The target is a tetratricopeptide repeat protein from an Armatimonadota bacterium, possibly a single domain of it.

Target sequence: MGAQPAREEMDARYARGVELRINGQYDEAIQILDSILEADPGHVQARHEKALALCYSGLFDESIAEFERVREEAPDFLQARNNLGLTYAMLGMNDEAKAEFQFVLARDPNNEVALKNIVYFQ

Starting nanobody, numbered sequentially rather than by an antibody scheme: EVQLVESGGGLVQPGGSLRLSCTASGMISDFQIMGWYRQAPGNQRELAATILGDGRKIYADSVKGRFTISRDKNTVYLQMNSLKPEDTAVYYCHLLLDIGPDELLMYWGQGTQVTVSS

Here is the predicted structure of the unmutated complex.
């Protein structure tokens, strides 16, 4: 009973957090995503979504910290590696951005996002 | 595919003003991030000003009070007042575009040269 209702509640919170971020309600998105992370600190998707909301709200240093935690927990989550690279780029951390896109391309040489982004760091 | 076209750069004396503009091709939403970065010779590219998806504006400390960013749909503007020689750089329009579920793609313009010299 508790595990099934808790998963459904966490899934509902996650979906709400994504909707809030897409609609530009970044503080509210972060708040609900933090509630997921309090219950499950290893919830990689929620942490990834929180990092995106932080990036869009201009909190780039905090966003990078959350993306780096995603990288530690799921190093082959290539979508998150691309997004980390883009967030490094927002701060002008060009060597770090390039390294993330290179990592993605080493795993997936046809990754369209990494191919398009890496041209700006050569 | 999105393309960014910048204009408005040039040569200006210290204390002068310039207005940069950048238009993104295609349809983008108001929640996408558009901004301006600059790169002086020998330096890394740095943020000058950006407009966030919720309309908030972020400025580098070095340009606060002198630069004003604004946006009208697909076009972003940078009004640069009280220009100083240290503002000399290539200015790049930037778009951070959400292209799918949690997938981002950035676009940069070709750059427009701003030179502040007496």

The site is largely helical. It includes the target's nonpolar Leu52, Leu86 and Met90, aromatic Tyr26 and Tyr56, polar Asn83, and charged Arg21, Glu49 and Lys116. All structures and outcomes here are computed, and no affinity has been measured. Substitutions are always in the binder.

## Trial 1: L96K/L104R

In the binder's CDR3, Leu96 rests against target Tyr56 and Leu86, while Leu104 contacts target Leu52, Tyr56 and Asn83. In a word, the prediction for L96K/L104R is worse, and by a wide margin. No reliable complex emerges, probably because charged side chains are costly to bury on this largely nonpolar patch.

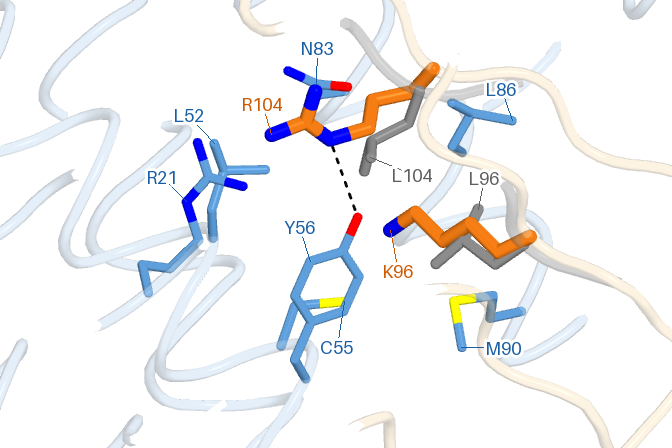
L96K/L104R near target Leu52, Tyr56 and Leu86, with old side chains gray, new ones orange and target residues blue. Throughout, dashed lines are the polar contacts of just the one model drawn; the text counts only contacts that most of the models share.

## Trial 2: L52W/L96K

The binder's CDR2 Leu52 touches target Gly58, and Leu96 lies against target Tyr56 and Leu86. The L52W/L96K variant is predicted to be a far weaker binder than the running best. Again no pose is credible. The shared lysine is suspect, though the bulky tryptophan may contribute.

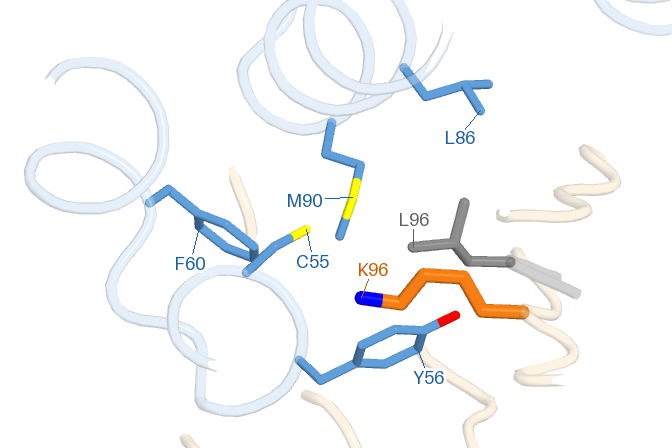
L96K near target Tyr56, Leu86 and Met90.

## Trial 3: D98N/E103L

In CDR3, Asp98 forms a salt bridge with target Arg21, and Glu103 grazes target Gln79, Asn83 and Val113. With the running best as the baseline, D98N/E103L lowers predicted affinity. Asn98 hydrogen-bonds to target Arg21 and Tyr56, and Leu103 meets target Gln79. These contacts may not repay the lost charge pair.

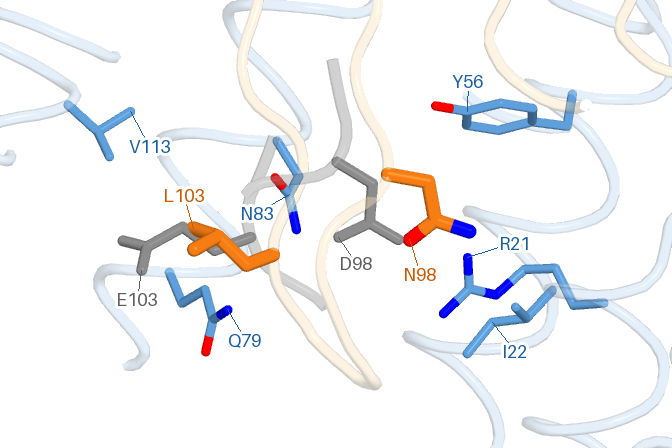
D98N/E103L near target Arg21, Tyr56 and Gln79.

## Trial 4: L97Y/D102Y

CDR3 Leu97 brushes target Tyr56. Asp102 touches target His48, sits near the like-charged Glu49, and bonds through its backbone to target Gln79 and Asn83. Modelled binding after L97Y/D102Y remains comparable. Tyr97 finds no lasting partner. Tyr102 removes the repulsion and hydrogen-bonds to target Tyr14, but loses the Gln79 bond, so gains and losses may cancel.

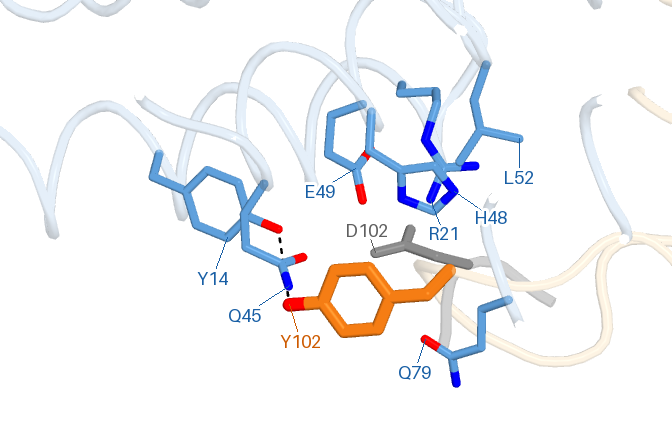
D102Y near target Tyr14, His48 and Glu49.

## Trial 5: L105D

CDR3 Leu105 leans on target Val113. Here is the call for L105D: predicted binding is up. Asp105 keeps that contact and adds a salt bridge to target Lys116 and a hydrogen bond to target Asn117. The backbone of binder Met106 also bonds to that lysine. A short acid apparently serves polar neighbors that leucine cannot, and L105D is carried forward.

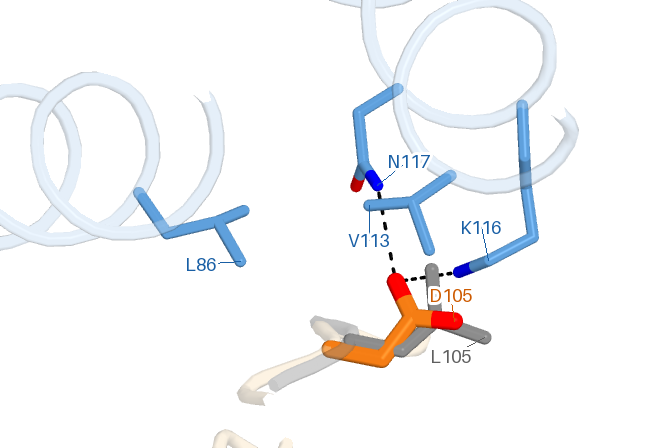
L105D near target Val113, Lys116 and Asn117.

## Trial 6: D102H/L104M

Binder Asp102 now pairs with target Arg21 but remains near target Glu49. Leu104 sits against target Leu52, Tyr56 and Asn83. The computed binding outlook for D102H/L104M is positive. His102 hydrogen-bonds to target Glu49, and Met104 extends its packing to target Cys55 and Leu86. Relieved repulsion and a better-filled groove are both plausible causes, and both substitutions are kept.

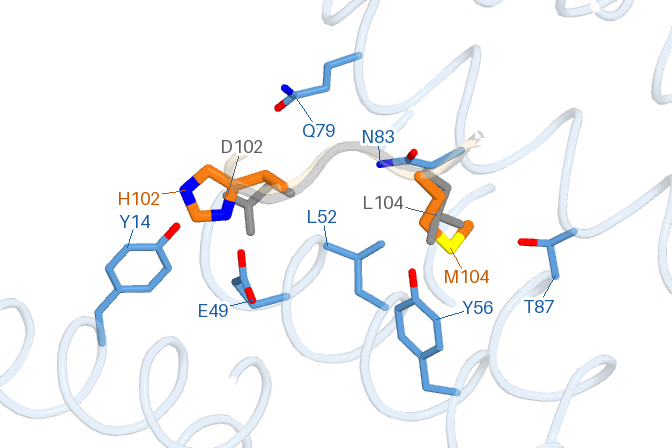
D102H/L104M near target Glu49, Leu52, Tyr56 and Asn83.

## Trial 7: L96I/Y107T

Binder Leu96 contacts target Tyr56 and Met90, and CDR3 Tyr107 lies against target Lys116. Summed up in a word, L96I/Y107T is predicted to be worse. Ile96 keeps its partners, but Thr107 hardly reaches the lysine, and binder Leu97 and Asp98 lose their hydrogen bonds to target Tyr56. Either a shifted loop or the missing ring could be responsible.

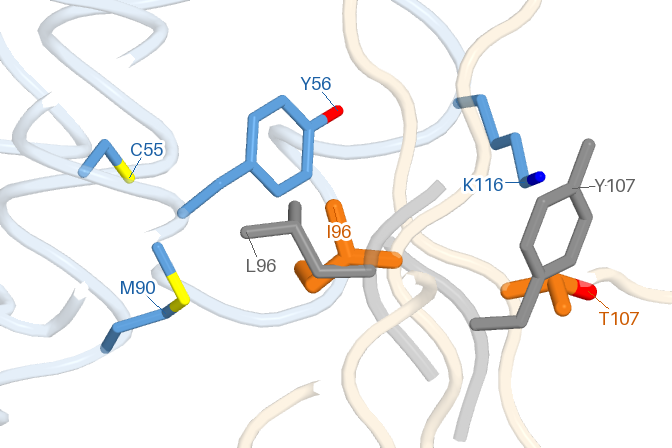
L96I/Y107T near target Tyr56, Met90 and Lys116.

## Trial 8: L52T/D105E

Binder Leu52 covers target Ser57 and Gly58, while Asp105 engages target Val113, Lys116 and Asn117. The L52T/D105E variant is expected to bind more weakly than the running best. Thr52 only skims target Gly58. Glu105 keeps the salt bridge but loses its other two partners, suggesting that the acid's length matters, though its effect is not isolated.

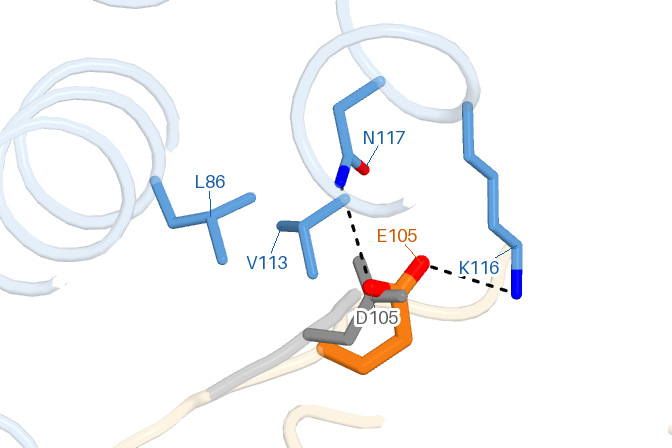
D105E near target Val113, Lys116 and Asn117.

## Trial 9: Q32N/E103Q

CDR1 Gln32 makes glancing contact with target Tyr56, and Glu103 rests on target Gln79. Against the running best, Q32N/E103Q raises predicted affinity. Asn32 has no persistent contact, while Gln103 adds packing against target Val113 and a hydrogen bond to target Asn83. The neutral amide offers the more visible explanation, but the two are untested separately. Both are carried forward.

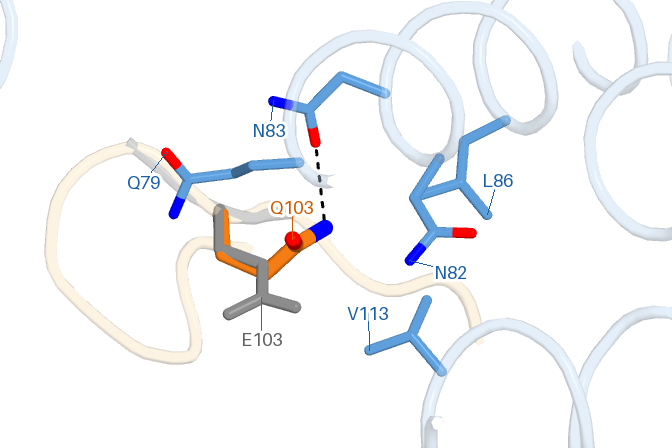
E103Q near target Gln79, Asn83 and Val113.

## Trial 10: F31N

CDR1 Phe31 lies over target Asn23 and Gly24, with a backbone hydrogen bond to target Tyr26. Predicted binding deteriorates after F31N. Asn31 retains only packing against that tyrosine. In this setting, the smaller side chain seems to give up the ring's coverage without gaining a hydrogen bond in return.

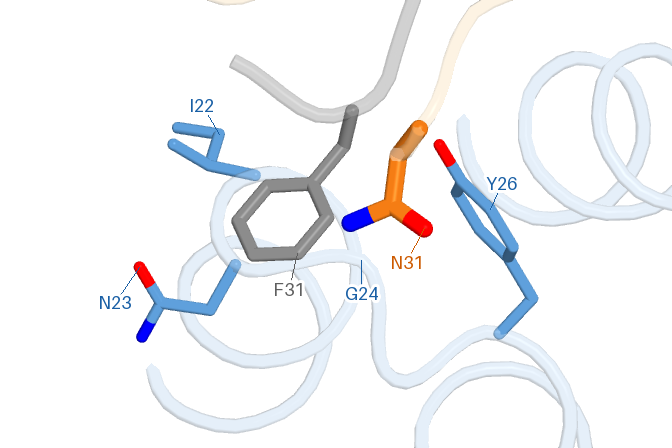
F31N near target Asn23, Gly24 and Tyr26.

## Trial 11: F31N/M106L

Binder Phe31 contacts target Asn23, Gly24 and Tyr26, and CDR3 Met106 spans target Leu86, Ala89 and Met90. The call for F31N/M106L is that modelled binding is down. Asn31 now hydrogen-bonds to target Tyr26, but Leu106 packs only against target Met90, and binder Trp108 leaves target Tyr120. Thinner packing probably outweighs the polar contact.

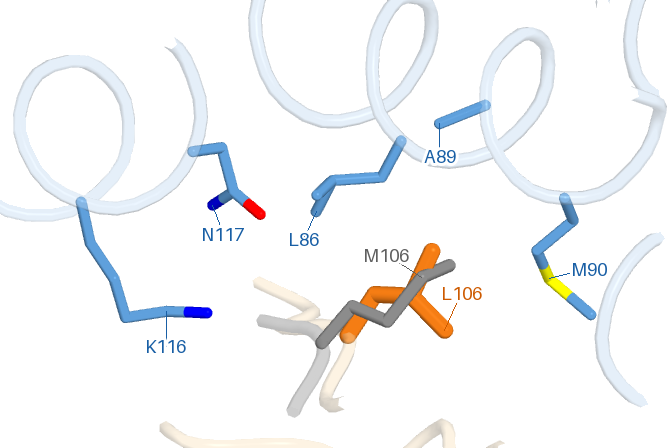
M106L near target Leu86, Ala89 and Met90.

## Trial 12: M106L

Here binder Met106, which touches target Leu86, Ala89 and Met90, is replaced alone. The predicted binding outlook for M106L is negative. Leu106 keeps the backbone bond to target Lys116 and most of the packing, but misses target Ala89. Methionine's longer, unbranched chain seems to fit better with the loop in this arrangement.

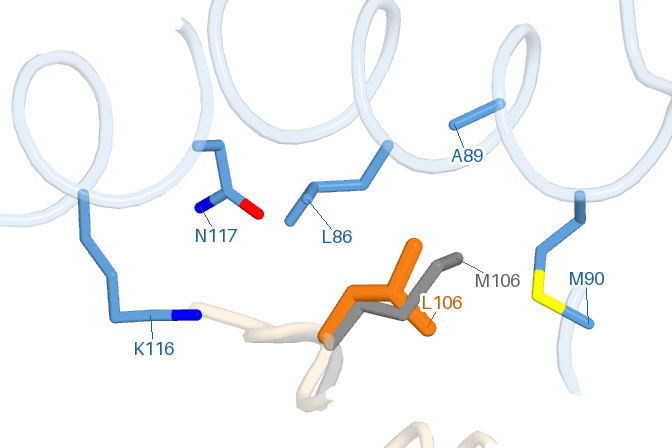
M106L beside target Leu86, Ala89, Met90 and Lys116.

## Trial 13: L52M/I99V

Binder Leu52 sits against target Ser57 and Gly58, and CDR3 Ile99 just reaches target Val113. One word for the L52M/I99V prediction is neutral. Met52 keeps the same partners, Val99 has no steady contact, and binder Arg56 gains a salt bridge to target Asp27. These conservative substitutions seem to disturb little, and neither is retained.

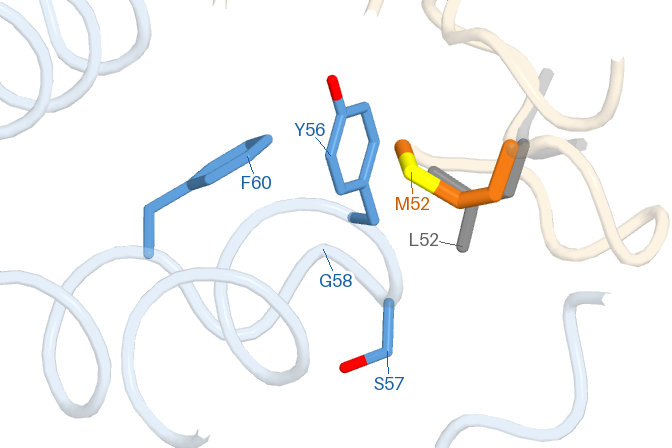
L52M near target Ser57 and Gly58.

## Trial 14: F31L/I33V/H102R/D105R

In CDR1, Phe31 covers target Asn23 and Gly24, and Ile33 touches target Tyr56. In CDR3, His102 bonds to target Glu49, and Asp105 to target Lys116 and Asn117. This variant is predicted to bind far more weakly than the running best. Leu31 loses target Asn23, Val33 shifts to target Met90, and Arg102 touches target Glu49 without a salt bridge. Arg105 puts a positive charge near target Lys116, a likely penalty, though the blame cannot be divided.

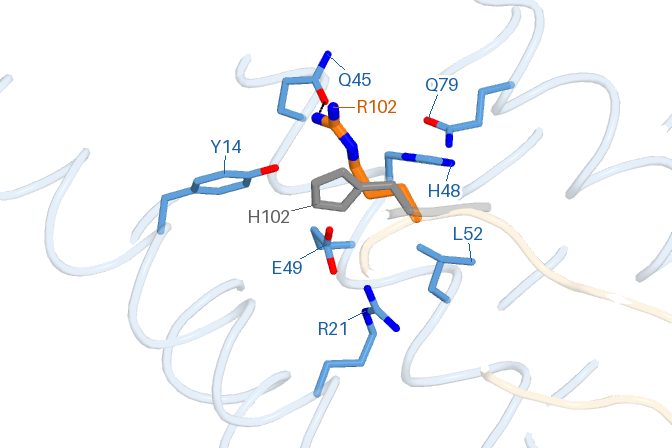
H102R near target His48, Glu49 and Leu52.

## Trial 15: L52T/H102G/M104T/M106L

Binder Leu52 contacts target Ser57 and Gly58, and His102 bonds to target Glu49. Met104 fills the groove between target Leu52 and Leu86, and Met106 reaches target Ala89. Relative to the running best, these substitutions keep predicted affinity at baseline. Gly102 makes backbone bonds to target Glu49, Gln79 and Asn83, and Thr104 hydrogen-bonds to target Tyr56. Thr52 meets target Phe60, and Leu106 meets target Phe121. The new contacts may offset the emptier groove.

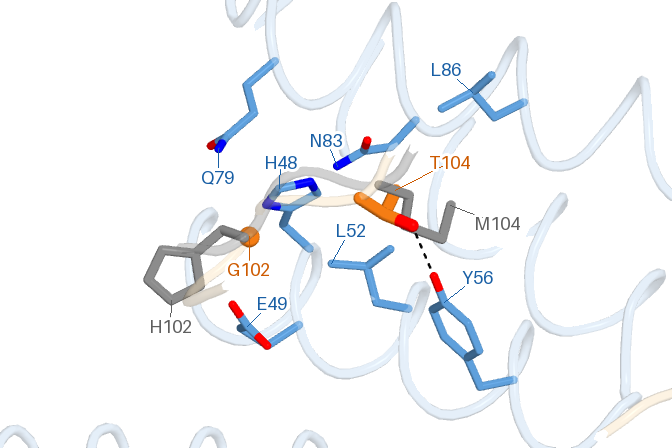
H102G/M104T near target Glu49, Tyr56, Gln79 and Asn83.

## Trial 16: F31I/I33F

Binder Phe31 engages target Asn23, Gly24 and Tyr26, while Ile33 rests on target Tyr56. Computed binding deteriorates sharply after F31I/I33F. Ile31 holds no stable contact. Phe33 spreads across target Cys55, Tyr56, Phe60 and Met90, but binder Met106 loses target Leu86 and Ala89. The new ring may displace CDR3 while position 31 loses its hold.

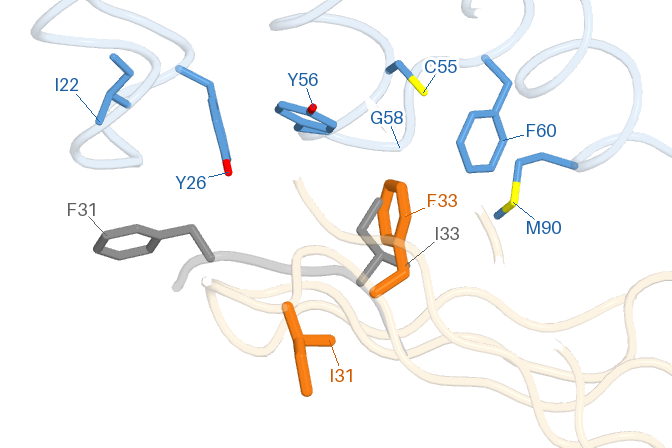
F31I/I33F near target Tyr26, Tyr56, Phe60 and Met90.

## Trial 17: L52F

Binder Leu52 lies against target Ser57 and Gly58. For L52F, the call is that predicted binding is down. Phe52 adds contact with target Tyr56, but binder Leu96 and Leu97 lose their contacts with that residue. An aromatic ring here probably crowds CDR3, which would also fit the tryptophan result in trial 2.

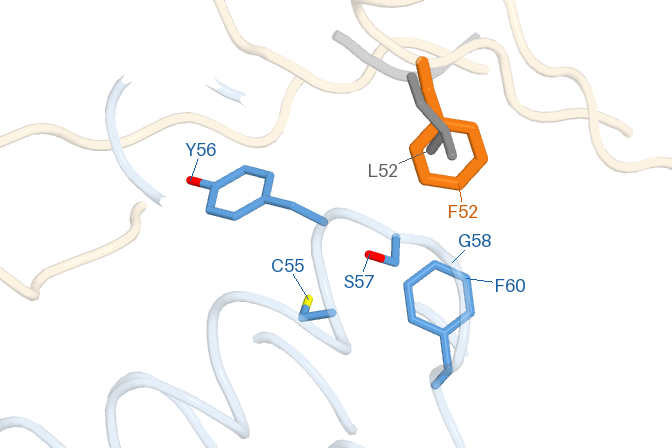
L52F near target Tyr56, Ser57 and Gly58.

## Trial 18: D30K/F31N/L52T/H102S

CDR1 Asp30 has no regular partner, and Phe31 covers target Asn23 and Gly24. Binder Leu52 touches target Ser57 and Gly58, and His102 bonds to target Glu49. The modelled binding outlook for this combination is positive, and all four substitutions are kept.

Lys30 now contacts target Asn23, and Asn31 hydrogen-bonds to target Tyr26 and the backbone of target Ile22. Thr52 makes only light contact. Ser102 keeps the bond to target Glu49 and adds a backbone bond to target Gln79. F31N lowered predicted binding alone, so its value appears to depend on the accompanying substitutions, and none can take sole credit.

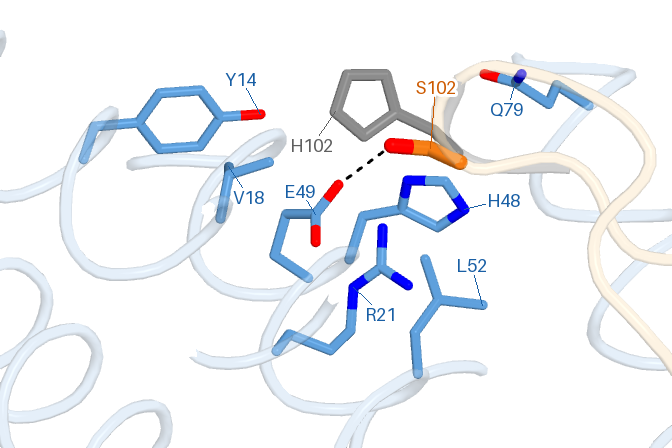
H102S near target Glu49, Leu52 and Gln79.

## Trial 19: L96I/M104F

Binder Leu96 contacts target Tyr56, Leu86 and Met90, and Met104 contacts target Leu52, Cys55, Tyr56, Asn83 and Leu86. In a word, L96I/M104F is predicted to be worse, and greatly so. Ile96 keeps only target Met90, while Phe104 retains all of methionine's partners. Framework Tyr37 loses target Asn94 and Phe121, and framework Leu47 loses target Gly92. The stiffer side chains may tilt the whole binder.

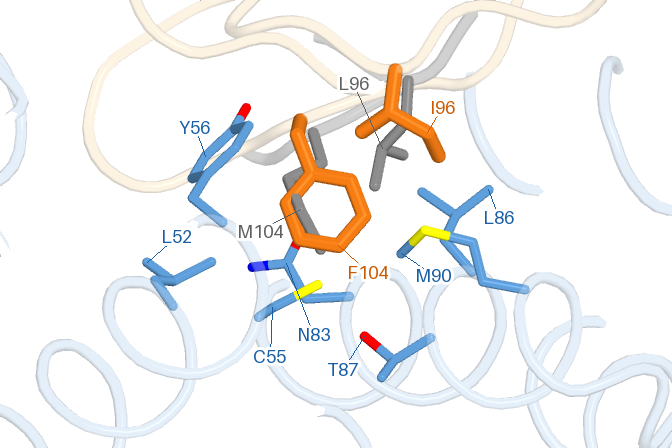
L96I/M104F near target Tyr56, Leu86 and Met90.

## The overall best

The best design comes from trial 18 and carries D30K/F31N/Q32N/L52T/D102S/E103Q/L104M/L105D. Its modelled interface is confident, and its predicted binding is far better than that of the starting nanobody.

Final sequence: EVQLVESGGGLVQPGGSLRLSCTASGMISKNNIMGWYRQAPGNQRELAATITGDGRKIYADSVKGRFTISRDKNTVYLQMNSLKPEDTAVYYCHLLLDIGPSQMDMYWGQGTQVTVSS

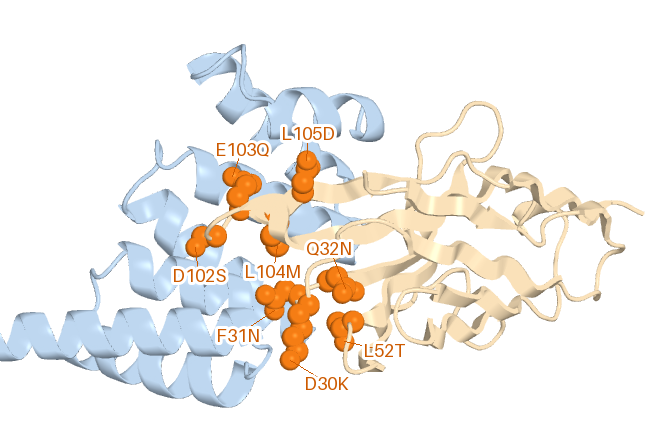
The final complex, with the target pale blue, the binder pale orange and side chains that differ from the start as orange spheres.

## What this target wants

The predictions favor a nonpolar center, with binder Ile33, Leu96, Met104 and Met106 covering the surface around target Tyr56, Leu86 and Met90. Leucine is preferred at 96 and flexible methionine at 104 and 106, although only the choice at 106 is tested alone. Framework Tyr37, Leu47 and Trp108 extend the interface in the model but are never varied.

Around that center, the predictions favor matched polar groups. Binder Asp105, facing target Lys116 and Asn117, has the clearest support. Asp98 pairs with target Arg21, and Gln103 and Tyr107 belong to the better designs. Position 102 suits an uncharged residue such as serine or histidine that can bond to target Glu49. Position 31 takes phenylalanine, or asparagine when accompanied by Lys30, Thr52 and Ser102.

The predictions disfavor an aromatic ring at binder position 52 and, on evidence from combined substitutions, positive charge at 96, 104 or 105, isoleucine at 96, and phenylalanine at 33 or 104. Extra contacts from one side chain appear to be worth little when they cost CDR3 its fit.